Target, a BFD-like [2Fe-2S]-binding domain-containing protein from Planctomycetota: MKPDDNLCLCFHVSRRKVEQFIRVEQPRRASELSQCFGAGTGCGWCRPFLQRLFDSSQPDSESLPEPERYQSDRQDYRQQQSGER

Starting antibody Fv: VH: DVQLQESGPSLVKPSQTLSLTCSVTGDSVTSNLWSWIRKFPGNRLEYMGYVEADGETDYNPSLKSRISITRDTSKNQYYLDLNSVTTEDTATYYCANGSGSYWGQGTLVTVSA VL: DIVLTQSPATLSVTPGNSVSLSCRASQSIDSYLHWYQQKSHESPRLLIKAAYTLVSGIPSRFSGSGSGTDFTLSINSVETEDFGMYFCQQNYSPPRTFGGGTKLEIK

Backbone model:
């Protein structure tokens, strides 16, 4: 996942915006990343990845999935949440 | 500065479709999560649903057979359609952004014969 | 659905006194809990985001605390402009839900 790829697909919040928020605002909990344009407050898929960036000493070096895999896995997650299965 | 404005009819007959428009300025309907909320008589708020930046929707299960939220990116508007209304759908309807930082002024819709 | 239970339903207070409003979630919502004020004939106004973060422009007499299931909105030295409805709202899991509200009124 490159810096300009969207980490939160619900709000189109890029990885770069989240990393910048972490650096500038120095949040005390990962849930404060919701203040970064609503990140993590849609379907909830991105929360584990927000937590990973929050916990990292070097968020820009974290290995996150490529956009196509990320989007595909999110669709599977949403299907499980909708109860259509 | 983000501004939201609801528009639509103030009176709808039972069994008809309630249709409202939210006009957005200062942000794009494709770059945020956009919501419809209503307030009933008696000060009860209900989160009706939202459309996400990628176009996906999520609807309150109590409404999912009757509700549709759509958008028009060229007009920078999003819409609420609520089918088969009854007098119980009488409420003030609000559009809002996903974080709740910006709200429209609200529009009262009365469902009456 | 995540149910938010607000108590008390009505809170009567003399201006200058302090109050606390409760919101309890039916399951853990971490800190994805937000507080709104709604005065008569106005749209809801976001006061506190993410349980404890004061929104820019909101007076510092407002504060929020809690995480998980139990949340509190505190108003130190209530002013006459503070009377109205207060709602908590969660955006942890769809559908997003509001609490039933607390009416803050003059004693």
């Amino acid at each position: 996942m490159k810096p300009d790829d969207n980490l939160c697909l619900c709000f189109h919040v890029s990885r770069r915006k989240v990393e910048q928020f972490i650096r500038v605002e120095q949040p005390r909990r990962a849930s404060e990343l919701s203040q970064c344009f609503g990140a993590g407050t849609g379907c909830g898929w991105c929360r584990p990845f927000l937590q990973r960036l929050f916990d990292s000493s070097q968020p820009d070096s974290e290995s996150l999935p490529e956009p196509e895999r990320y989007q595909s896995d999110r669709q599977d997650y949403r299907q499980q949440q909708s109860g259509e299965r | 500065d983000v501004q939201l404005q609801e528009s639509g009819p103030s009176l709808v007959k039972p069994s008809q479709t309630l249709s409202l428009t939210c006009s957005v300025t200062g942000d794009s309907v494709t770059s945020n999560l956009w919501s419809w909320i209503r307030k009933f008589p008696g000060n009860r708020l209900e989160y009706m649903g939202y459309v996400e930046a990628d176009g996906e929707t999520d609807y309150n299960p109590s409404l999912k057979s009757r509700i549709s939220i759509t958008r028009d990116t060229s007009k920078n508007q999003y819409y609420l359609d609520l089918n088969s209304v009854t007098t119980e759908d009488t409420a003030t309807y609000y559009c809002a952004n996903g974080s709740g930082s910006y709200w429209g002024q609200g529009t009262l819709v009365t469902v009456s014969a | 659905d995540i149910v938010l239970t607000q108590s008390p339903a009505t809170l009567s207070v003399t201006p200058g006194n302090s109050v606390s409003l409760s919101c309890r979630a039916s399951q853990s919502i971490d800190s994805y809990l937000h507080w709104y004020q709604q005065k008569s004939h106005e749209s809801p106004r976001l006061l506190i985001k993410a349980a404890y973060t004061l929104v820019s422009g909101i007076p510092s007499r407002f504060s929020g605390s809690g995480s998980g299931t139990d949340f509190t909105l505190s108003i130190n030295s209530v002013e006459t402009e503070d009377f109205g409805m207060y709602f908590c709202q969660q955006n942890y899991s769809p559908p997003r839900t509001f609490g039933g509200g607390t009416k803050l009124e003059i004693k």

The site combined loops and helices. VH met the target's Cys10–His12 loop and its helical Arg74 and Arg78, while VL covered Arg29 through Gln35, Thr41 and Arg47. Numbering runs sequentially along each chain rather than by an antibody scheme, and residues without a VH or VL label belong to the target. All structures were predicted, and every verdict on binding was computed from their interfaces, with nothing measured.

The first mutant had tyrosine in place of VH Ser99, a CDR-H3 residue that only grazed Phe11. The result was a predicted gain over the start, and this became the working design. The tyrosine lay against Ser34 and Gly38, so its ring probably filled space that serine was too short to reach.

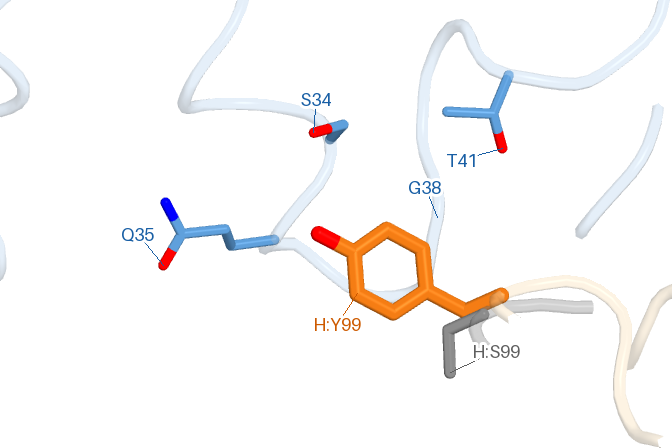
Tyrosine in place of VH Ser99 near Ser34, Gln35, Gly38 and Thr41, with the old side chain gray, the new one orange and the target's residues blue. Dashes in these pictures mark polar contacts in a single prediction; the text counts only contacts that most of the models share.

Next came tryptophan in place of VH Thr30, in CDR-H1, which had marginal contact with His12 in the working design. Predicted binding was essentially unchanged, and threonine stayed. Tryptophan also just brushed His12, suggesting that its added bulk found no target surface to cover.

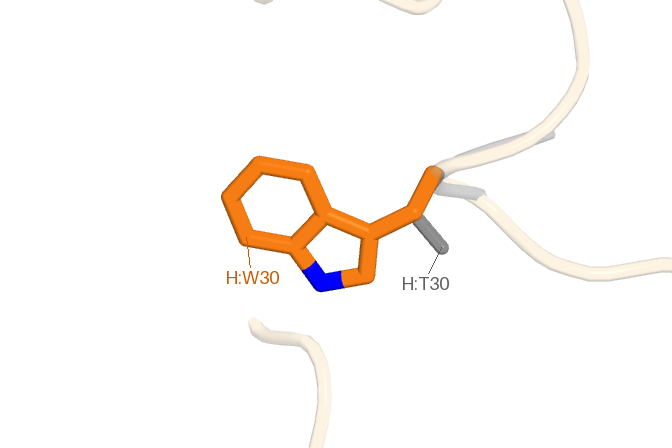
Tryptophan in place of VH Thr30, with no target residue near enough to be drawn.

VL Arg96, in CDR-L3, hydrogen-bonded to both the side chain and the backbone of Thr41. Asparagine in its place gave a predicted loss, so arginine was kept. The asparagine made no lasting contact with the target, and a new backbone hydrogen bond between VL Asn91 and Arg47 did not compensate. Asparagine can donate hydrogen bonds too, but it probably lacked the reach.

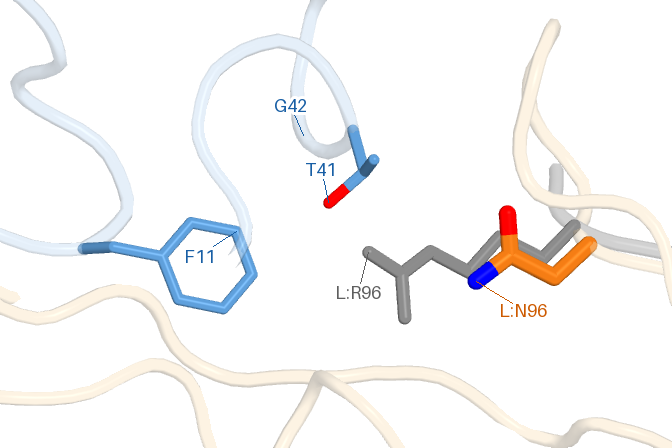
Asparagine in place of VL Arg96, with Phe11, Thr41 and Gly42.

Glutamine was tried in place of VL Ser31, a CDR-L1 residue hydrogen-bonded to Arg29. The prediction hardly moved, and the substitution was set aside. Glutamine rested against Arg29 and hydrogen-bonded to the target's Ser31, while VL Tyr52 lost contact with Arg29. This looked like an even trade.

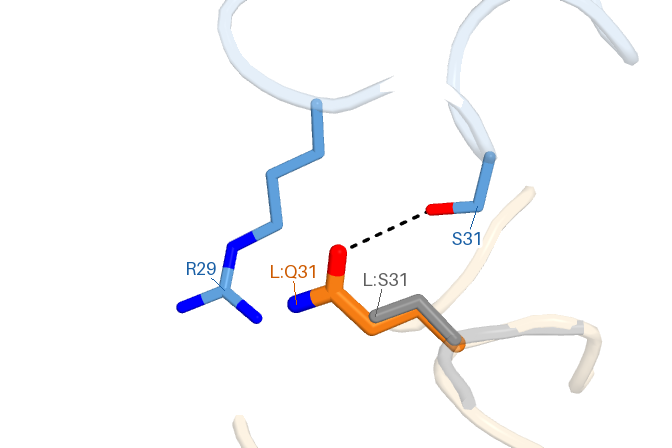
Glutamine in place of VL Ser31, beside the target's Arg29 and Ser31.

A double mutant combined aspartate in place of VH Tyr50 with isoleucine in place of VL Asn91. The tyrosine, in CDR-H2, had skimmed Gly42 and Cys43, and the asparagine, in CDR-L3, had leaned on Thr41. There was no appreciable predicted change, and neither was adopted. Isoleucine kept the Thr41 contact, while aspartate had no stable partner on the target. The two substitutions could each have been neutral or could have cancelled out.

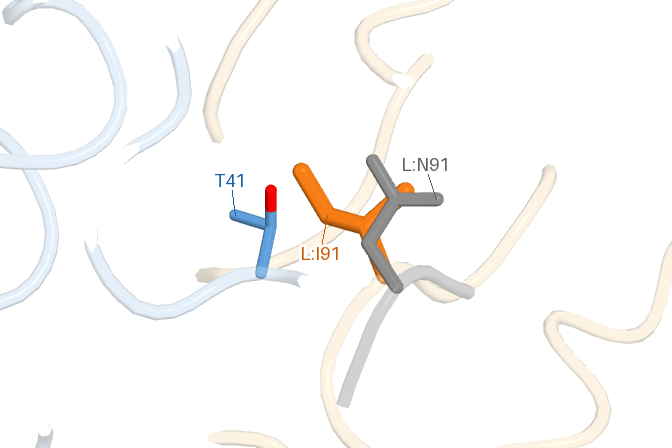
Isoleucine in place of VL Asn91, next to Thr41.

Another pair put valine in place of VL Ser31, the hydrogen-bond partner of Arg29, and leucine in place of VL Asn91, against Thr41. A large predicted gain followed, and both entered the working design. Valine sat against Arg29 and the target's Ser31, and leucine stayed on Thr41. VL Asp30 also settled against the target's Ser31 and VL Ala50 against Gln35, although VL Tyr52 left Arg29. Nonpolar side chains may have fitted these spots more snugly and been easier to bury, but the gain could not be assigned to either one.

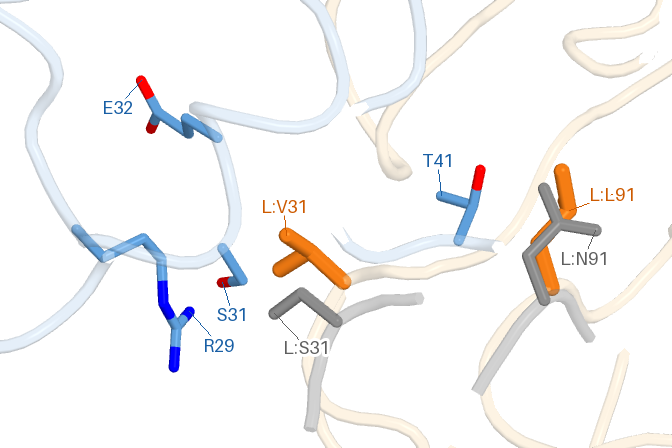
Leucine in place of VL Asn91 and valine in place of VL Ser31, with the target's Arg29, Ser31, Glu32 and Thr41.

VH Leu33, in CDR-H1, made a hydrophobic contact with Phe11. Phenylalanine in place of this leucine brought a large predicted loss and was dropped. The ring touched Cys10 as well as Phe11, but VH Tyr99 lost a hydrogen bond to Ser34 that it had by then formed in the working design. The larger, stiffer side chain may have wedged the surfaces out of alignment.

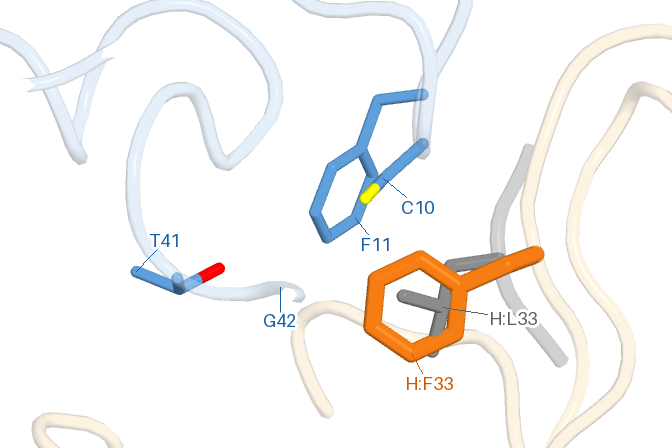
Phenylalanine in place of VH Leu33, among Cys10, Phe11, Thr41 and Gly42.

The next substitution was glycine in place of VL Asp30, a CDR-L1 residue that formed a salt bridge with Arg29 and both touched and hydrogen-bonded to the target's Ser31. It registered as a predicted loss, and aspartate remained. Glycine kept only a faint contact with that serine. VL Val31 now reached Glu32 and VL Tyr32 reached Gly40, but these contacts apparently could not replace the carboxylate's polar interactions.

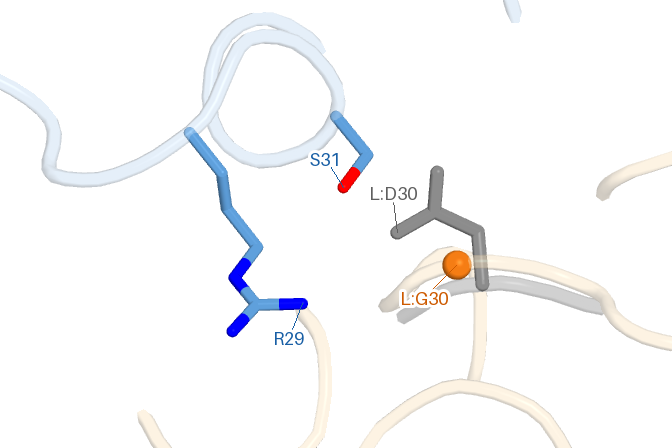
Glycine in place of VL Asp30, near the target's Arg29 and Ser31.

Asparagine was then put in place of VH Tyr99, which covered Ser34 and Gly38 and hydrogen-bonded to Ser34. The mutant showed a predicted loss, leaving tyrosine in the working design. Asparagine only skirted Phe11, Phe37 and Gly38. Like the original serine, it seemed too small to span the gap, so polarity alone was not enough here.

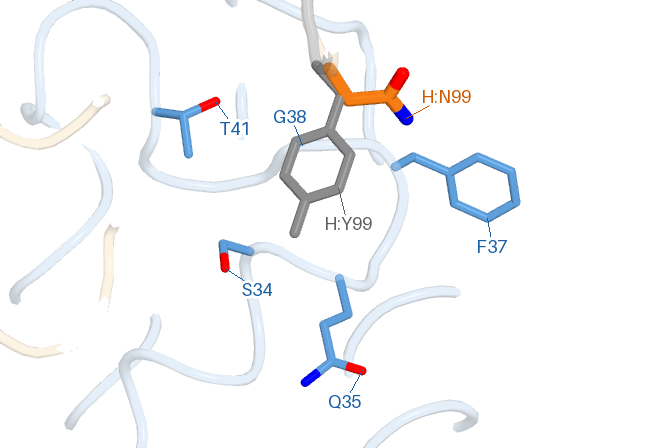
Asparagine in place of VH Tyr99, with Ser34, Gln35, Phe37, Gly38 and Thr41.

Glycine in place of VH Leu33, the partner of Phe11, was combined with serine in place of VL Val31, which lay on Arg29 and the target's Ser31. Together they produced a large predicted loss, and neither was kept. Glycine scarcely met Cys10 and Phe11, serine returned to its hydrogen bond with Arg29, and VH Tyr50 gained contact with Gly42 and a hydrogen bond to the Cys43 backbone. Removing nonpolar contact was a plausible cause, though the share of each position was unknown.

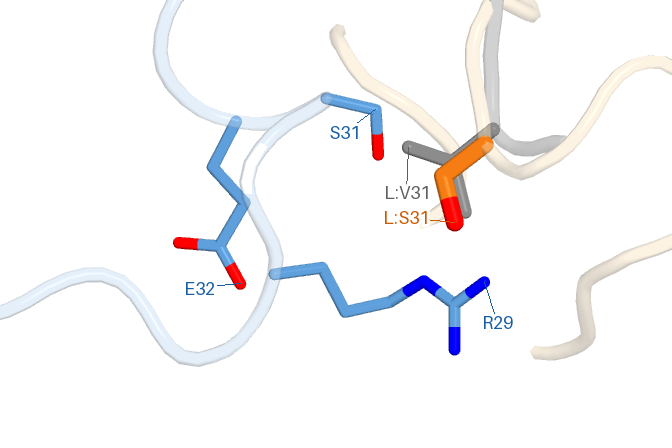
Serine in place of VL Val31, with the target's Arg29, Ser31 and Glu32.

In the framework, aspartate was tried in place of VL Lys49, which rested against Gln35. The predicted loss was large, and lysine was retained. Aspartate hydrogen-bonded to Ser34, while VH Tyr99 lost its own bond to Ser34 and its contact with Gly38. VL Asp30 also lost its hydrogen bond to the target's Ser31, though VL Tyr52 regained Arg29. The short acid probably competed with VH Tyr99 for Ser34 while giving up lysine's contact with Gln35.

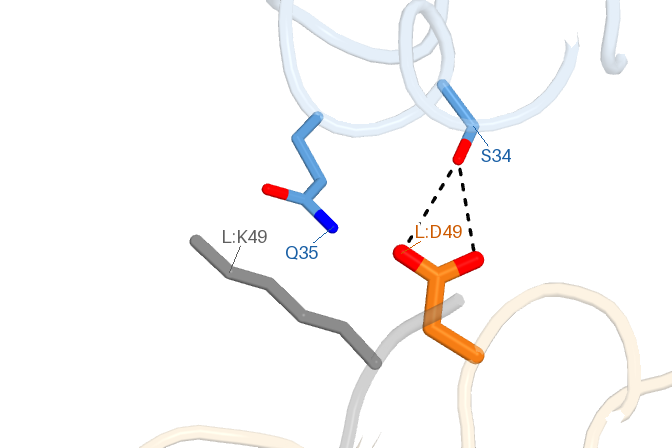
Aspartate in place of VL Lys49, beside Ser34 and Gln35.

VL Tyr32, in CDR-L1, spread across the target's Ser31, Ser34, Thr41 and Arg47. With glutamine in its place there was a predicted loss, so the working design stood. Glutamine hydrogen-bonded to Ser34 and to the backbone of the target's Ser31, but the ring's broad contact was gone. So were the contacts of VL Asp30 against that serine and VL Lys49 against Gln35, and the bond from VL Arg96 to the Thr41 side chain. The ring likely helped seat its neighbors.

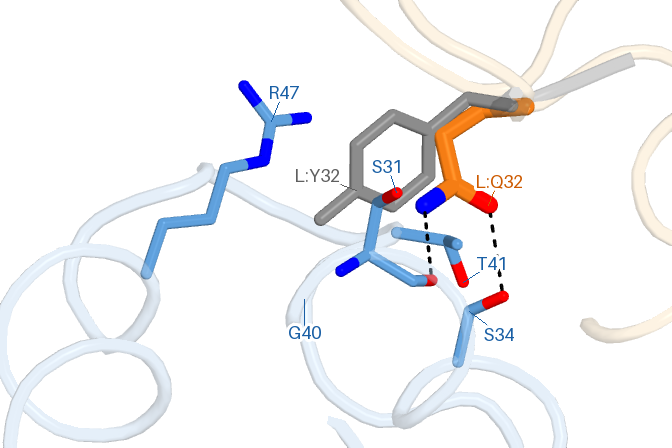
Glutamine in place of VL Tyr32, with the target's Ser31, Ser34, Gly40, Thr41 and Arg47.

Phenylalanine in place of VL Tyr32 removed only the hydroxyl from that broadly contacting side chain. This too was a predicted loss and was not carried forward. The ring touched the same target residues as before, but the VH Tyr99 hydrogen bond to Ser34 disappeared. The hydroxyl may have supported the local geometry, although the ring's own contacts did not explain the result.

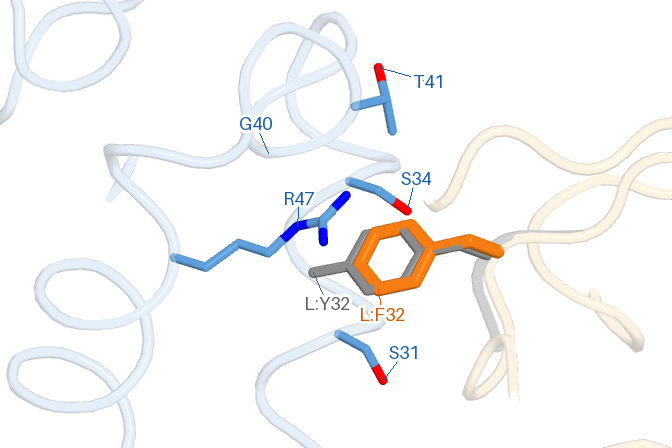
Phenylalanine in place of VL Tyr32, with the target's Ser31, Ser34, Gly40, Thr41 and Arg47.

Tyrosine went in place of VL Val31, against Arg29 and the target's Ser31. Predicted binding stayed about level, and valine was kept. Tyrosine held both contacts and hydrogen-bonded to Arg29, as VL Tyr52 now did too. VH Pro61 reached Arg85 and VH Tyr99 reached Thr41, but VL Asp30 lost its salt bridge and its hold on the target's Ser31. The ring appeared to displace the aspartate, offsetting what it added.

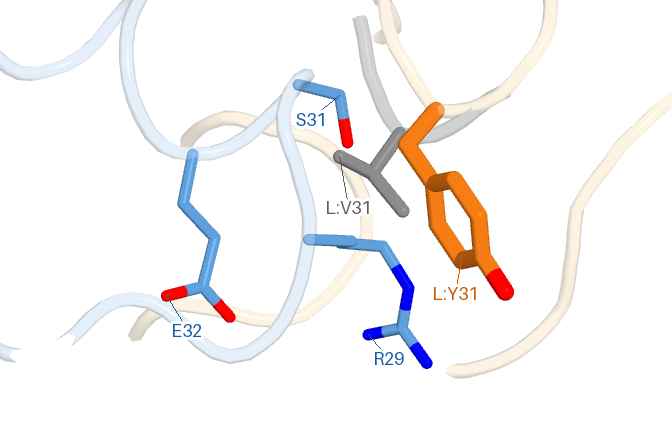
Tyrosine in place of VL Val31, near the target's Arg29, Ser31 and Glu32.

Lysine was placed at VH Asn32, a CDR-H1 residue in only glancing contact with Cys10 and Phe11. The outcome was a predicted loss, and asparagine stayed. Lysine engaged those residues no more closely. VH Leu33 gained contact with Cys10, while the backbone hydrogen bond between VL Pro94 and Arg85 was lost. Added positive charge might have been unwelcome at this arginine-rich site, but the local contacts offered no clear cause.

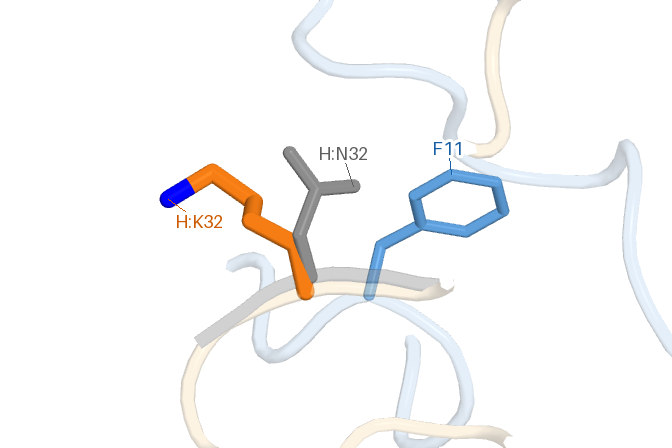
Lysine in place of VH Asn32, with Phe11.

Serine in place of VL Asp30 was paired with proline in place of VL Lys49. The aspartate had held Arg29 and the target's Ser31, and the lysine had lain against Gln35. The pair was discarded after a large predicted loss. Serine just grazed the target's Ser31, and proline made no persistent contact. VL Val31 lost its contacts and VH Tyr99 its bond to Ser34, though VL Tyr52 met Arg29 and VL Pro94 met Gln81. Both the missing charge pair and a proline-strained framework could have contributed.

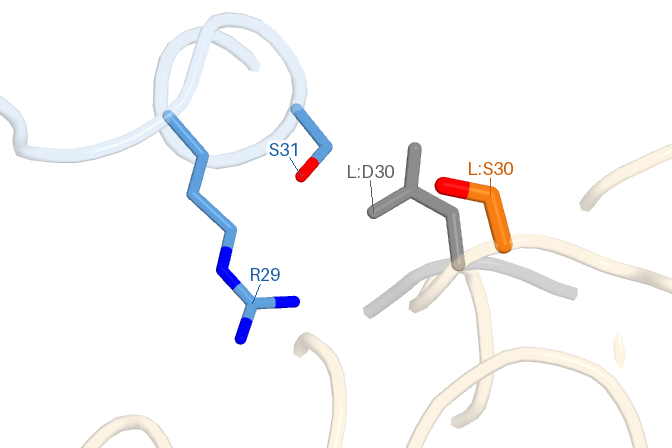
Serine in place of VL Asp30, near the target's Arg29 and Ser31.

Aspartate was tried in place of VH Glu52, a CDR-H2 residue that touched Cys10 and formed salt bridges with Arg74 and Arg78. It gave a predicted gain and joined the working design. Aspartate kept Cys10 and Arg74 but gave up Arg78, which remained paired with VH Glu56. That glutamate gained a hydrogen bond to Gln75, and VH Tyr50 closed onto Gly42. The shorter acid may have let the loop sit closer, outweighing the lost salt bridge.

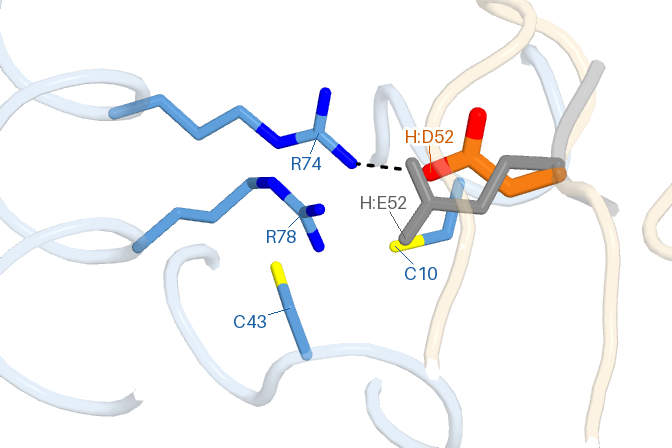
Aspartate in place of VH Glu52, with Cys10, Cys43, Arg74 and Arg78.

That mutant was the best overall, with a confidently modelled interface and a large predicted gain over the start. It carried aspartate in place of VH Glu52, tyrosine in place of VH Ser99, valine in place of VL Ser31 and leucine in place of VL Asn91.

Final design: VH: DVQLQESGPSLVKPSQTLSLTCSVTGDSVTSNLWSWIRKFPGNRLEYMGYVDADGETDYNPSLKSRISITRDTSKNQYYLDLNSVTTEDTATYYCANGYGSYWGQGTLVTVSA VL: DIVLTQSPATLSVTPGNSVSLSCRASQSIDVYLHWYQQKSHESPRLLIKAAYTLVSGIPSRFSGSGSGTDFTLSINSVETEDFGMYFCQQLYSPPRTFGGGTKLEIK

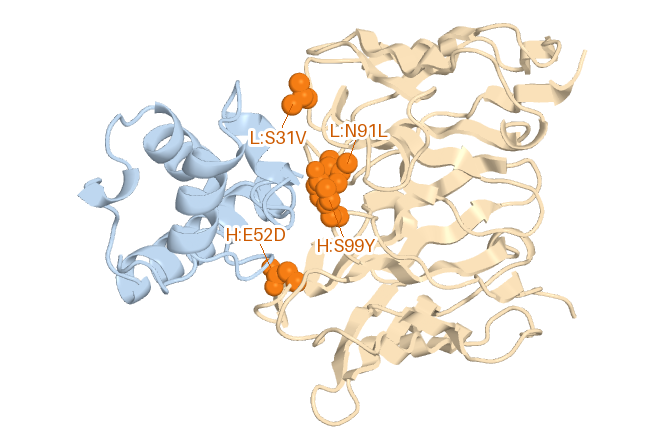
The whole final complex, with the target pale blue, the binder pale orange and the side chains that differ from the start as orange spheres.

For this target, the predictions favored tyrosines at VH 99 and VL 32 around Ser34, a medium-sized hydrophobic leucine at VH 33 against Phe11, and a long arginine at VL 96 bonded to Thr41. Valine at VL 31 and leucine at VL 91 were favored as a pair, though tyrosine served about as well at VL 31. Lysine at VL 49 suited Gln35. Acids matched the target's arginines, with VL Asp30 facing Arg29 and the shorter aspartate preferred at VH 52 facing Arg74. VH Asp54, Glu56 and Asp58 also paired with Arg74, Arg78 and Arg85 respectively, but were never varied.

The predictions argued against short replacements at VH 99, VL 96 and VL 30, phenylalanine at VH 33, aspartate at VL 49, lysine at VH 32, and glutamine or even phenylalanine at VL 32. Extra bulk at VH 30 brought nothing. New contacts were of little use when they cost established ones, and every mutant that broke the hydrogen bond between VH Tyr99 and Ser34 showed a predicted loss.